Changing a nanobody against a Frankia heme-binding protein

The surface that this nanobody covers on the heme-binding protein from Frankia is largely helical, formed by stretches near the two ends of the target chain. It mixes aromatic rings and small alanines with long, charged side chains. Every structure and effect described here is predicted, and none comes from a binding measurement.

The target sequence: MTVSLEDARRIIAAGERYAIHLGQPVNLAVVDHAGILVAHVRMDNARLGTVDISVDRACAARASALPSRLVNHTGGELGGGEPGDDGWFRPSSAAGSGLTGAVPLWRNGLIVGAVGVSGGPTPHDEAIARAAAAAY

The starting nanobody (VHH): QVQLQESGGGLVQAGGSLRLSCAASGSITSIIIVGWYRQAPGKQRELLASIFGDGFTLYADSVKDRFTISRDNAKNTVYLQINSLKPEDTAVYYCNSAEVLRTGDFDDYWGQGTQVTVSS

A model of the two together, with the target as the first chain:
Amino acid sequence: MTVSLEDARRIIAAGERYAIHLGQPVNLAVVDHAGILVAHVRMDNARLGTVDISVDRACAARASALPSRLVNHTGGELGGGEPGDDGWFRPSSAAGSGLTGAVPLWRNGLIVGAVGVSGGPTPHDEAIARAAAAAY
Amino acid sequence: QVQLQESGGGLVQAGGSLRLSCAASGSITSIIIVGWYRQAPGKQRELLASIFGDGFTLYADSVKDRFTISRDNAKNTVYLQINSLKPEDTAVYYCNSAEVLRTGDFDDYWGQGTQVTVSS
Repeated sequence: MTVSLEDARRIIAAGERYAIHLGQPVNLAVVDHAGILVAHVRMDNARLGTVDISVDRACAARASALPSRLVNHTGGELGGGEPGDDGWFRPSSAAGSGLTGAVPLWRNGLIVGAVGVSGGPTPHDEAIARAAAAAY
Repeated sequence: QVQLQESGGGLVQAGGSLRLSCAASGSITSIIIVGWYRQAPGKQRELLASIFGDGFTLYADSVKDRFTISRDNAKNTVYLQINSLKPEDTAVYYCNSAEVLRTGDFDDYWGQGTQVTVSS
């Protein structure tokens, strides 16, 4: 199971809307379960040096989640997995332990991709990635 | 349908503190972001702080040293602690919840607001 282009477009659109809400132009990237780019958006006025960073962050978030789900990796668990029901907040398909500006995407306990964001201060990039991942 | 009720506002002297509460009811399991905003007379509504479902918090630079957002999931309530209050903090404070649907739609809900008045 992997993130589709249709999913990636919804994820990116939600991230863009929240980035506009924050007044922070960014780059957003979605990669699939194999770390291959599915979609990328550069918002107008996003810093030019952050295109590759958004893709690299998505790949890193996907890579850091893999050891928690695969028996043939030697790395330790990195805090991946689906969050539990958090009372009044919607259960998220994204793990709560995203890397800087990136969030892995989960379906049925399996990694299906990741979203990466770059262009603003770290807290803004992380908030935008979380808002984007919620559309999945 | 999410319903939000703010409380905890009132009159306070400069340098004082208040804890504002945002209690949520209705179909609240769809909420992923809760934010606190304020609007002073004649000014635009401004975002002060947000808290996400995983506990991540975001603050506006103007308040990050004085305000703290937190939540109590057992009470379905989000709080804003507002310290070292100044007369320019006088405003109506609003709670907003955001829902991002799996369809990609982005909807939000607003409370009625609670007045904070800071006297010199």

Residues are numbered sequentially along each chain, with no antibody numbering scheme. At the start, the binder's first binding loop, CDR1, meets target Tyr18 and the stretch around Trp88. CDR2 lies near target Ala127 and Arg130, and CDR3 reaches target Arg17 and Ala135. Each step is compared with the baseline, the best design so far.

What happens with Thr29Val in CDR1? Predicted binding is reduced, and the baseline stays. The threonine brushes target Gly87, Trp88, Phe89 and Arg90, whereas valine grazes only Arg90. A hydrogen bond from the backbone of binder Gly104 to target Arg17 also disappears. The side chains are similar in size, so this position may prefer a polar group.

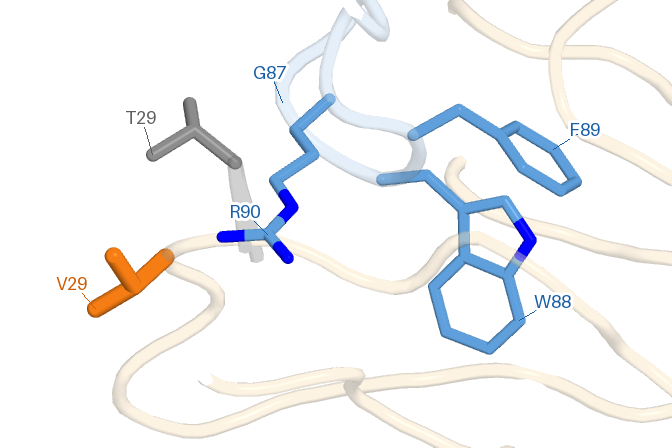
Thr29Val beside target Gly87, Trp88, Phe89 and Arg90, with the old side chain gray, the new one orange and target residues blue. In every panel, a dashed line is a polar contact in that particular model; only those that persist from model to model count as bonds in the text.

How does Asp54Leu/Leu58Ile in CDR2 fare? It is expected to be a much weaker binder and is dropped. In the baseline, Asp54 forms a salt bridge with target Arg130, and binder Leu58 rests against target Leu22 and Pro123. The variant cannot be placed reliably on the target. Either the lost charge or the altered branching could be responsible, and this step cannot separate them.

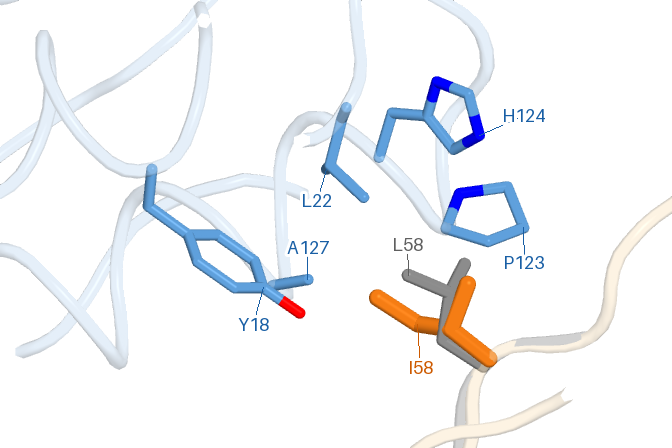
Leu58Ile near target Leu22, Pro123 and His124, with the variant laid onto the earlier design's pose.

What does Ala98Leu do in CDR3? Computed binding goes up, and the variant becomes the baseline. Alanine has no consistent contact with the target, while leucine reaches target Tyr18. The longer nonpolar side chain probably fills space beside the aromatic ring that a methyl group leaves open.

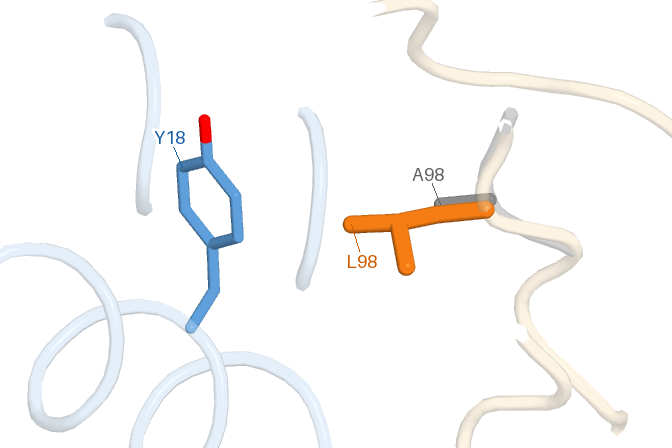
Ala98Leu beside target Tyr18.

With Leu98 in place, what follows from Ile33Phe in CDR1? The change is predicted to be tolerated, with no clear gain, and is not kept. Phenylalanine retains isoleucine's contact with target Tyr18 and adds His21. Other contacts rearrange: binder Ile32 gains target Ala131, for example, but binder Leu98 loses target Tyr18. The gains and losses may roughly cancel.

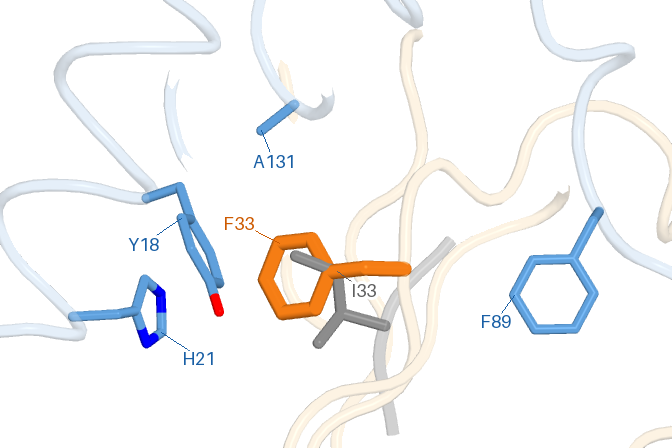
Ile33Phe among target Tyr18, His21, Phe89 and Ala131.

What is the effect of Leu58Arg in CDR2? It is predicted to impair binding severely, so leucine stays. In this baseline the leucine sits against target Leu22, Pro123 and His124, while the arginine variant has no dependable docked arrangement. A long, charged side chain seems poorly suited to this largely nonpolar patch.

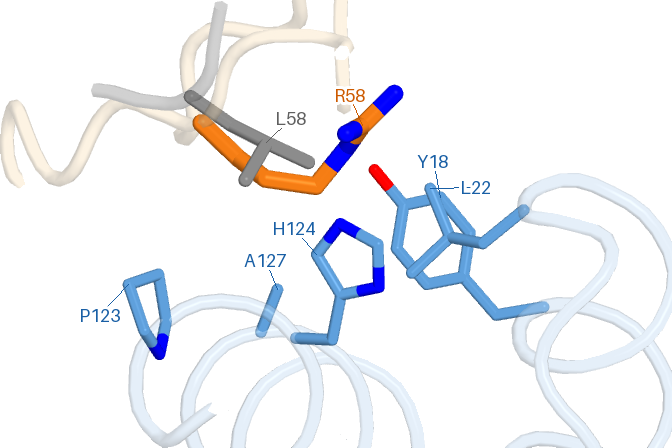
Leu58Arg near target Leu22, Pro123 and His124.

How does Phe56Val/Asp105Gly, spanning CDR2 and CDR3, compare? Computed binding goes down sharply, and neither change is kept. Binder Phe56 lies across target Pro123, Glu126, Ala127 and Arg130, and binder Asp105 forms a salt bridge with target Arg17. The variant's position is too uncertain to assign contacts. It gives up both a broad ring and a negative charge, and either loss could matter.

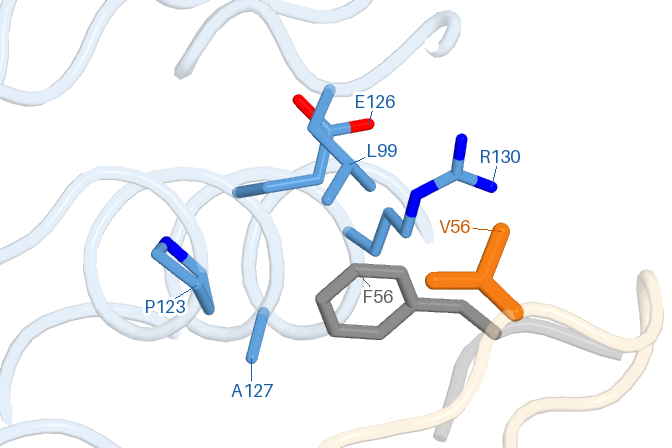
Phe56Val near target Leu99, Pro123, Glu126, Ala127 and Arg130.

What comes of Thr29Asn in CDR1? Predicted binding is essentially unchanged, and the baseline keeps threonine. Its light touch on target Gly87 and Trp88 gives way to no lasting contact. Binder Val34 also loses target Trp88, and binder Gly104 loses its hydrogen bond to target Arg17. Valine at position 29 costs that same bond yet fares worse, which suggests that polarity here matters more than the lost bond.

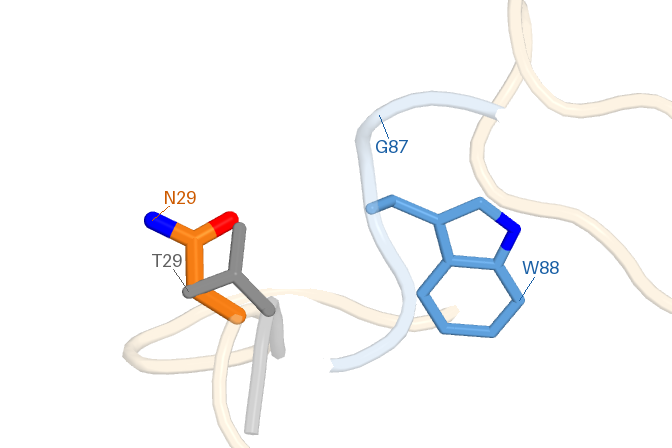
Thr29Asn beside target Gly87 and Trp88.

Where does Phe52Leu/Leu58Asn in CDR2 lead? The pair is predicted to be very damaging and is set aside. Binder Phe52 spans target Tyr18, Ala127 and Arg130, while binder Leu58 covers the patch around target Leu22. No trustworthy placement emerges for the variant. Both changes remove nonpolar surface, a plausible cause, though their separate shares are unknown.

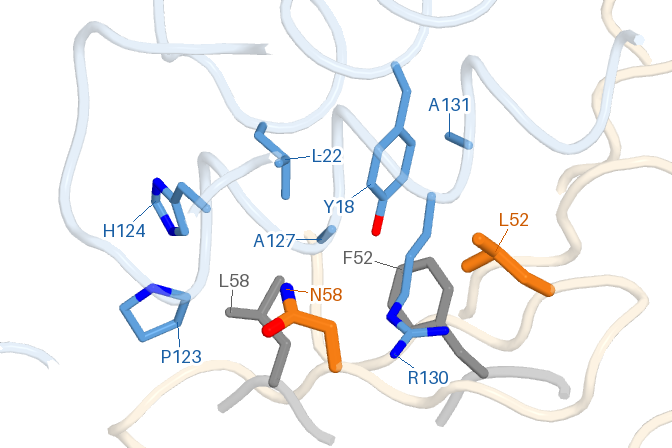
Phe52Leu/Leu58Asn near target Tyr18, Leu22, Pro123, Ala127 and Arg130.

What happens with Ile31Lys in CDR1? The variant is expected to be a stronger binder and becomes the baseline. Isoleucine leans on target Trp88, whereas lysine donates a hydrogen bond to the backbone of target Ala134, and the nanobody shifts. Binder Ile33 gains target Ala131 and binder Leu98 gains target His21, while binder Ile32 and Val34 let go of target Ala134 and Trp88, respectively. Carbonyls exposed at the end of a helix suit a lysine's positive tip, so the gain may reflect both this bond and the new seating.

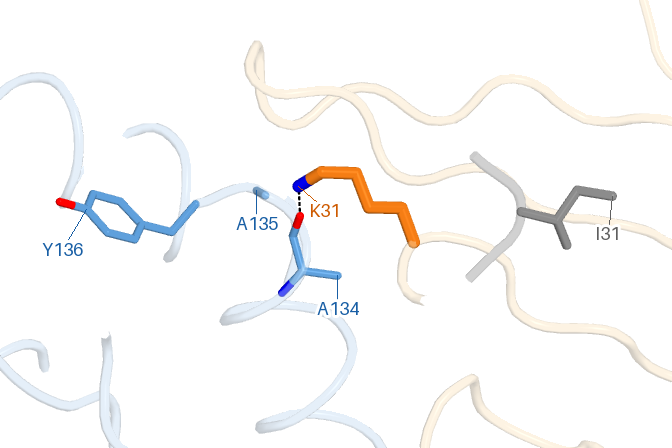
Ile31Lys near target Ala134, Ala135 and Tyr136, with the old binder laid onto the new pose.

With Lys31 carried forward, how does Leu58Gln in CDR2 fare? Computed binding goes down, and leucine remains. Glutamine makes a hydrogen bond to target His124 in place of leucine's packing against Leu22, Pro123 and His124. The polar bond apparently does not repay the lost nonpolar contact.

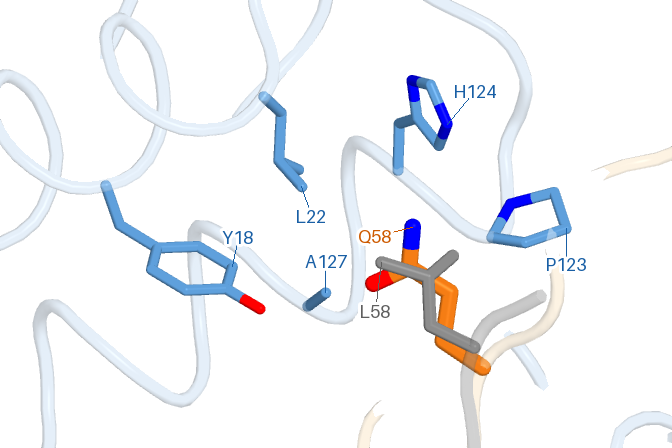
Leu58Gln beside target Leu22, Pro123 and His124.

And what of Leu58Thr? It is predicted to impair binding and is not adopted. Threonine only skims target Pro123 and Ala127. Being shorter and more polar, it probably cannot cover the patch that leucine fills between target Leu22 and His124.

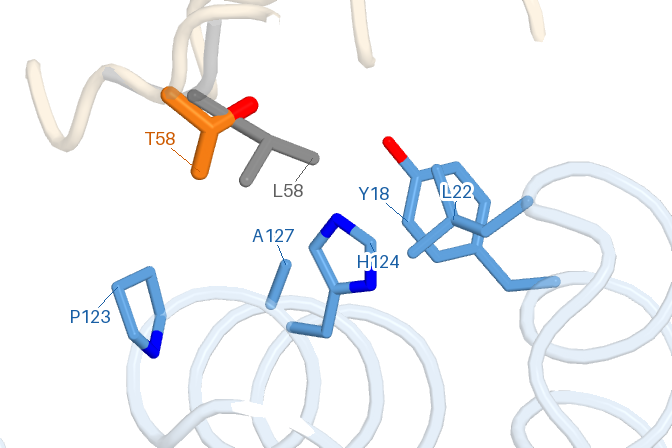
Leu58Thr beside target Leu22, Pro123, His124 and Ala127.

What does Leu101Val do in CDR3? Predicted binding is greatly reduced, so the baseline holds. Leucine makes only glancing contact with target Ala135, and valine has no regular partner on the target. These contacts do not explain so large an effect.

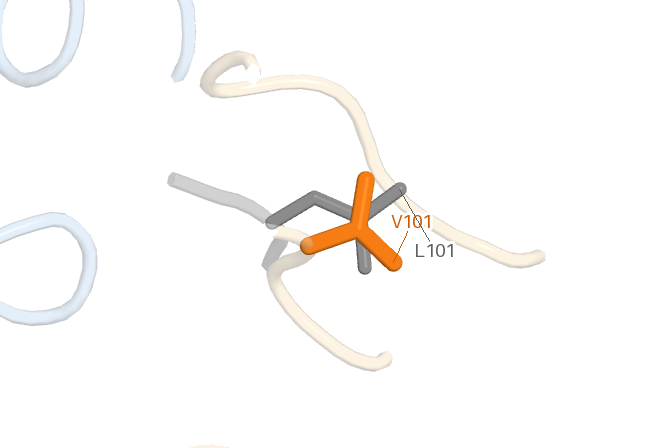
Leu101Val, with the old binder laid onto the new pose and no target residue near enough to draw.

How does the design respond to Phe56Pro in CDR2? The change is predicted to be highly damaging and is discarded. Proline keeps the ring's contact with target Arg130 but loses Pro123, Glu126 and Ala127. Binder Leu58 picks up target Ala127, yet the salt bridge from binder Asp54 to target Arg130 breaks. Proline offers less surface, and its constrained backbone may also distort the loop.

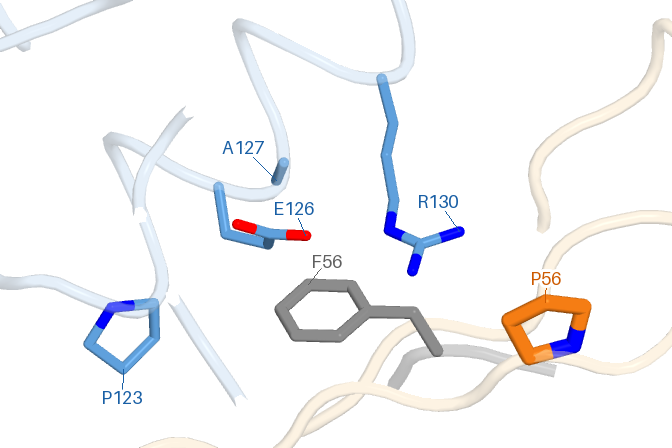
Phe56Pro near target Pro123, Glu126, Ala127 and Arg130.

What results from Ile33Leu in CDR1? This variant is expected to be a far weaker binder, and isoleucine stays. Leucine still meets target Tyr18 but loses Ala131, while the backbone of binder Arg102 gains a hydrogen bond to target Arg10. The two side chains are isomers, so shape is the likely issue. Phenylalanine is tolerated on an earlier baseline, which hints that reaching a neighbour beyond target Tyr18 matters more than isoleucine's particular branching.

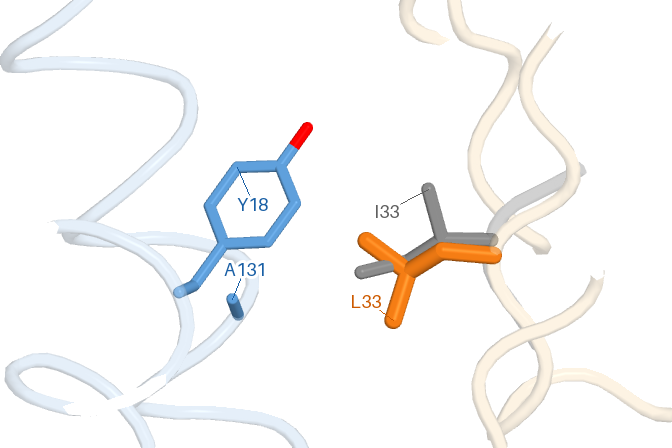
Ile33Leu beside target Tyr18 and Ala131.

What follows from Asp54Arg in CDR2? Computed binding goes down steeply, and aspartate is retained. The salt bridge to target Arg130 is gone, and the new arginine lies against target Asp85 instead. Reversing the charge probably turns attraction to Arg130 into repulsion, which the new contact does not appear to offset.

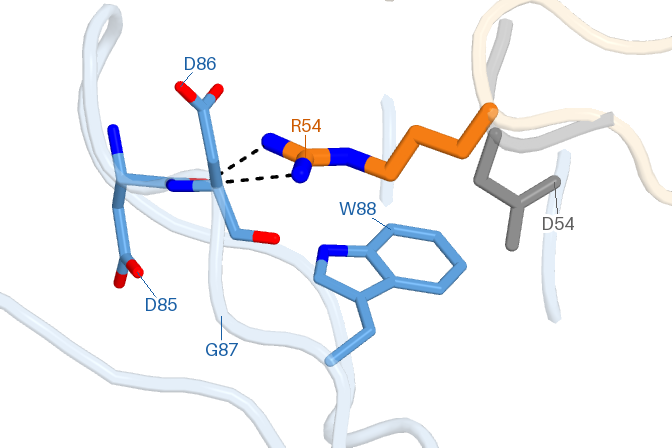
Asp54Arg near target Asp85, Asp86, Gly87 and Trp88, with the old binder laid onto the new pose.

How does Phe56Leu/Gly104Arg, in CDR2 and CDR3, turn out? It is predicted to impair binding greatly and is left behind. In the baseline, Phe56 covers the target helix from Pro123 to Arg130, and the backbone of binder Gly104 bonds to target Arg17. The variant has no reliable bound position. Losing the ring could be costly, as could putting a bulky positive side chain near Arg17, but this step isolates neither.

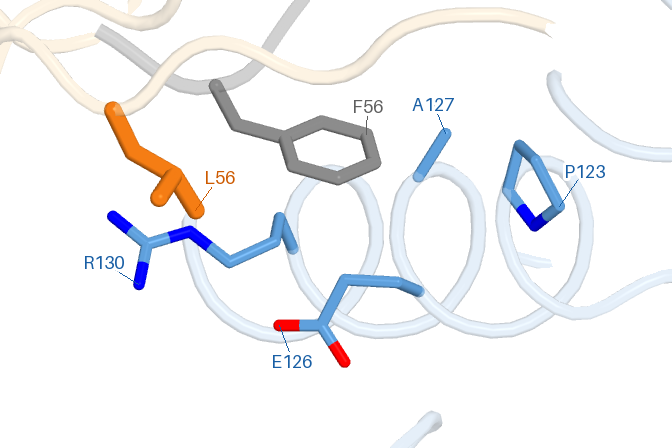
Phe56Leu near target Pro123, Glu126, Ala127 and Arg130.

What does Ile32Thr/Phe106Leu do, in CDR1 and CDR3? The pair is predicted to be advantageous, and both changes enter the baseline. Binder position 32 has no persistent target contact before or after. At position 106, phenylalanine touches target Ala14, Arg17 and Tyr18, and leucine keeps Arg17 and Tyr18. Binder Gly104 gains a backbone-to-backbone hydrogen bond with target Ala14. The smaller leucine may let CDR3 settle closer, and threonine may suit a position off the interface, but neither can be credited alone.

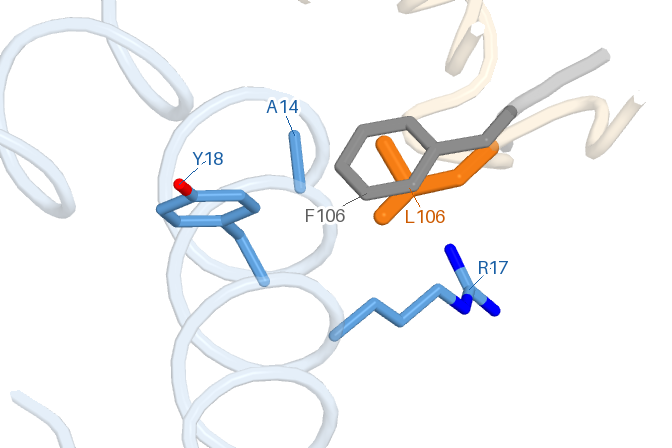
Phe106Leu beside target Ala14, Arg17 and Tyr18.

What happens with Phe56Leu by itself in CDR2? Predicted binding is sharply reduced, and phenylalanine stays. The ring here contacts target Leu99, Glu126, Ala127 and Arg130, while leucine reaches only Arg130. Nonpolar character alone seems insufficient without the broad, flat ring. This change could therefore account for the Phe56Leu/Gly104Arg result, though the effect of Gly104Arg remains unknown.

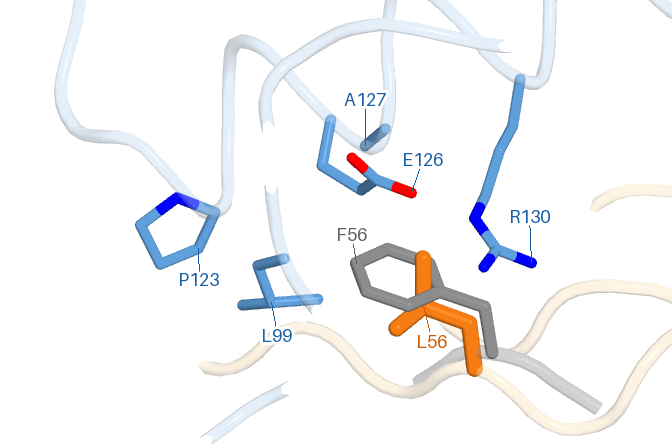
Phe56Leu among target Leu99, Pro123, Glu126, Ala127 and Arg130.

The best design overall carries Ile31Lys/Ile32Thr/Ala98Leu/Phe106Leu. It is expected to be a much stronger binder than the starting nanobody, and its interface is modelled with confidence.

Its sequence: QVQLQESGGGLVQAGGSLRLSCAASGSITSKTIVGWYRQAPGKQRELLASIFGDGFTLYADSVKDRFTISRDNAKNTVYLQINSLKPEDTAVYYCNSLEVLRTGDLDDYWGQGTQVTVSS

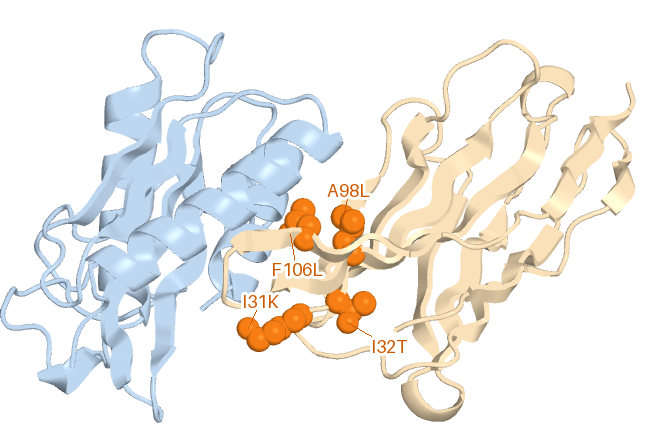
The whole final complex, with the target pale blue, the binder pale orange and the side chains that differ from the start as orange spheres.

The predictions favor a binder that surrounds target Tyr18 with well-fitted nonpolar side chains, here Ile33, Phe52, Leu98 and Leu106, while framework Tyr37 engages target His21. In CDR2 they favor a broad aromatic ring at position 56 across the target helix, leucine at 58 against target Leu22, Pro123 and His124, and a negative charge at 54 facing target Arg130. Polar contacts complete the preferred interface: binder Lys31 bonds to the backbone of target Ala134, the backbone of binder Gly104 bonds to target Ala14 and Arg17, and binder Asp105 pairs with that same arginine. Support for binder Thr32, Phe52, Gly104, Asp105 and Leu106 is less direct, because these positions change only in pairs.

The predictions argue against polar or charged residues at binder position 58, smaller side chains at 56, a positive charge at 54 and valine at 29. They also call for care with swaps that look conservative, since both Ile33Leu and Leu101Val greatly reduce computed binding.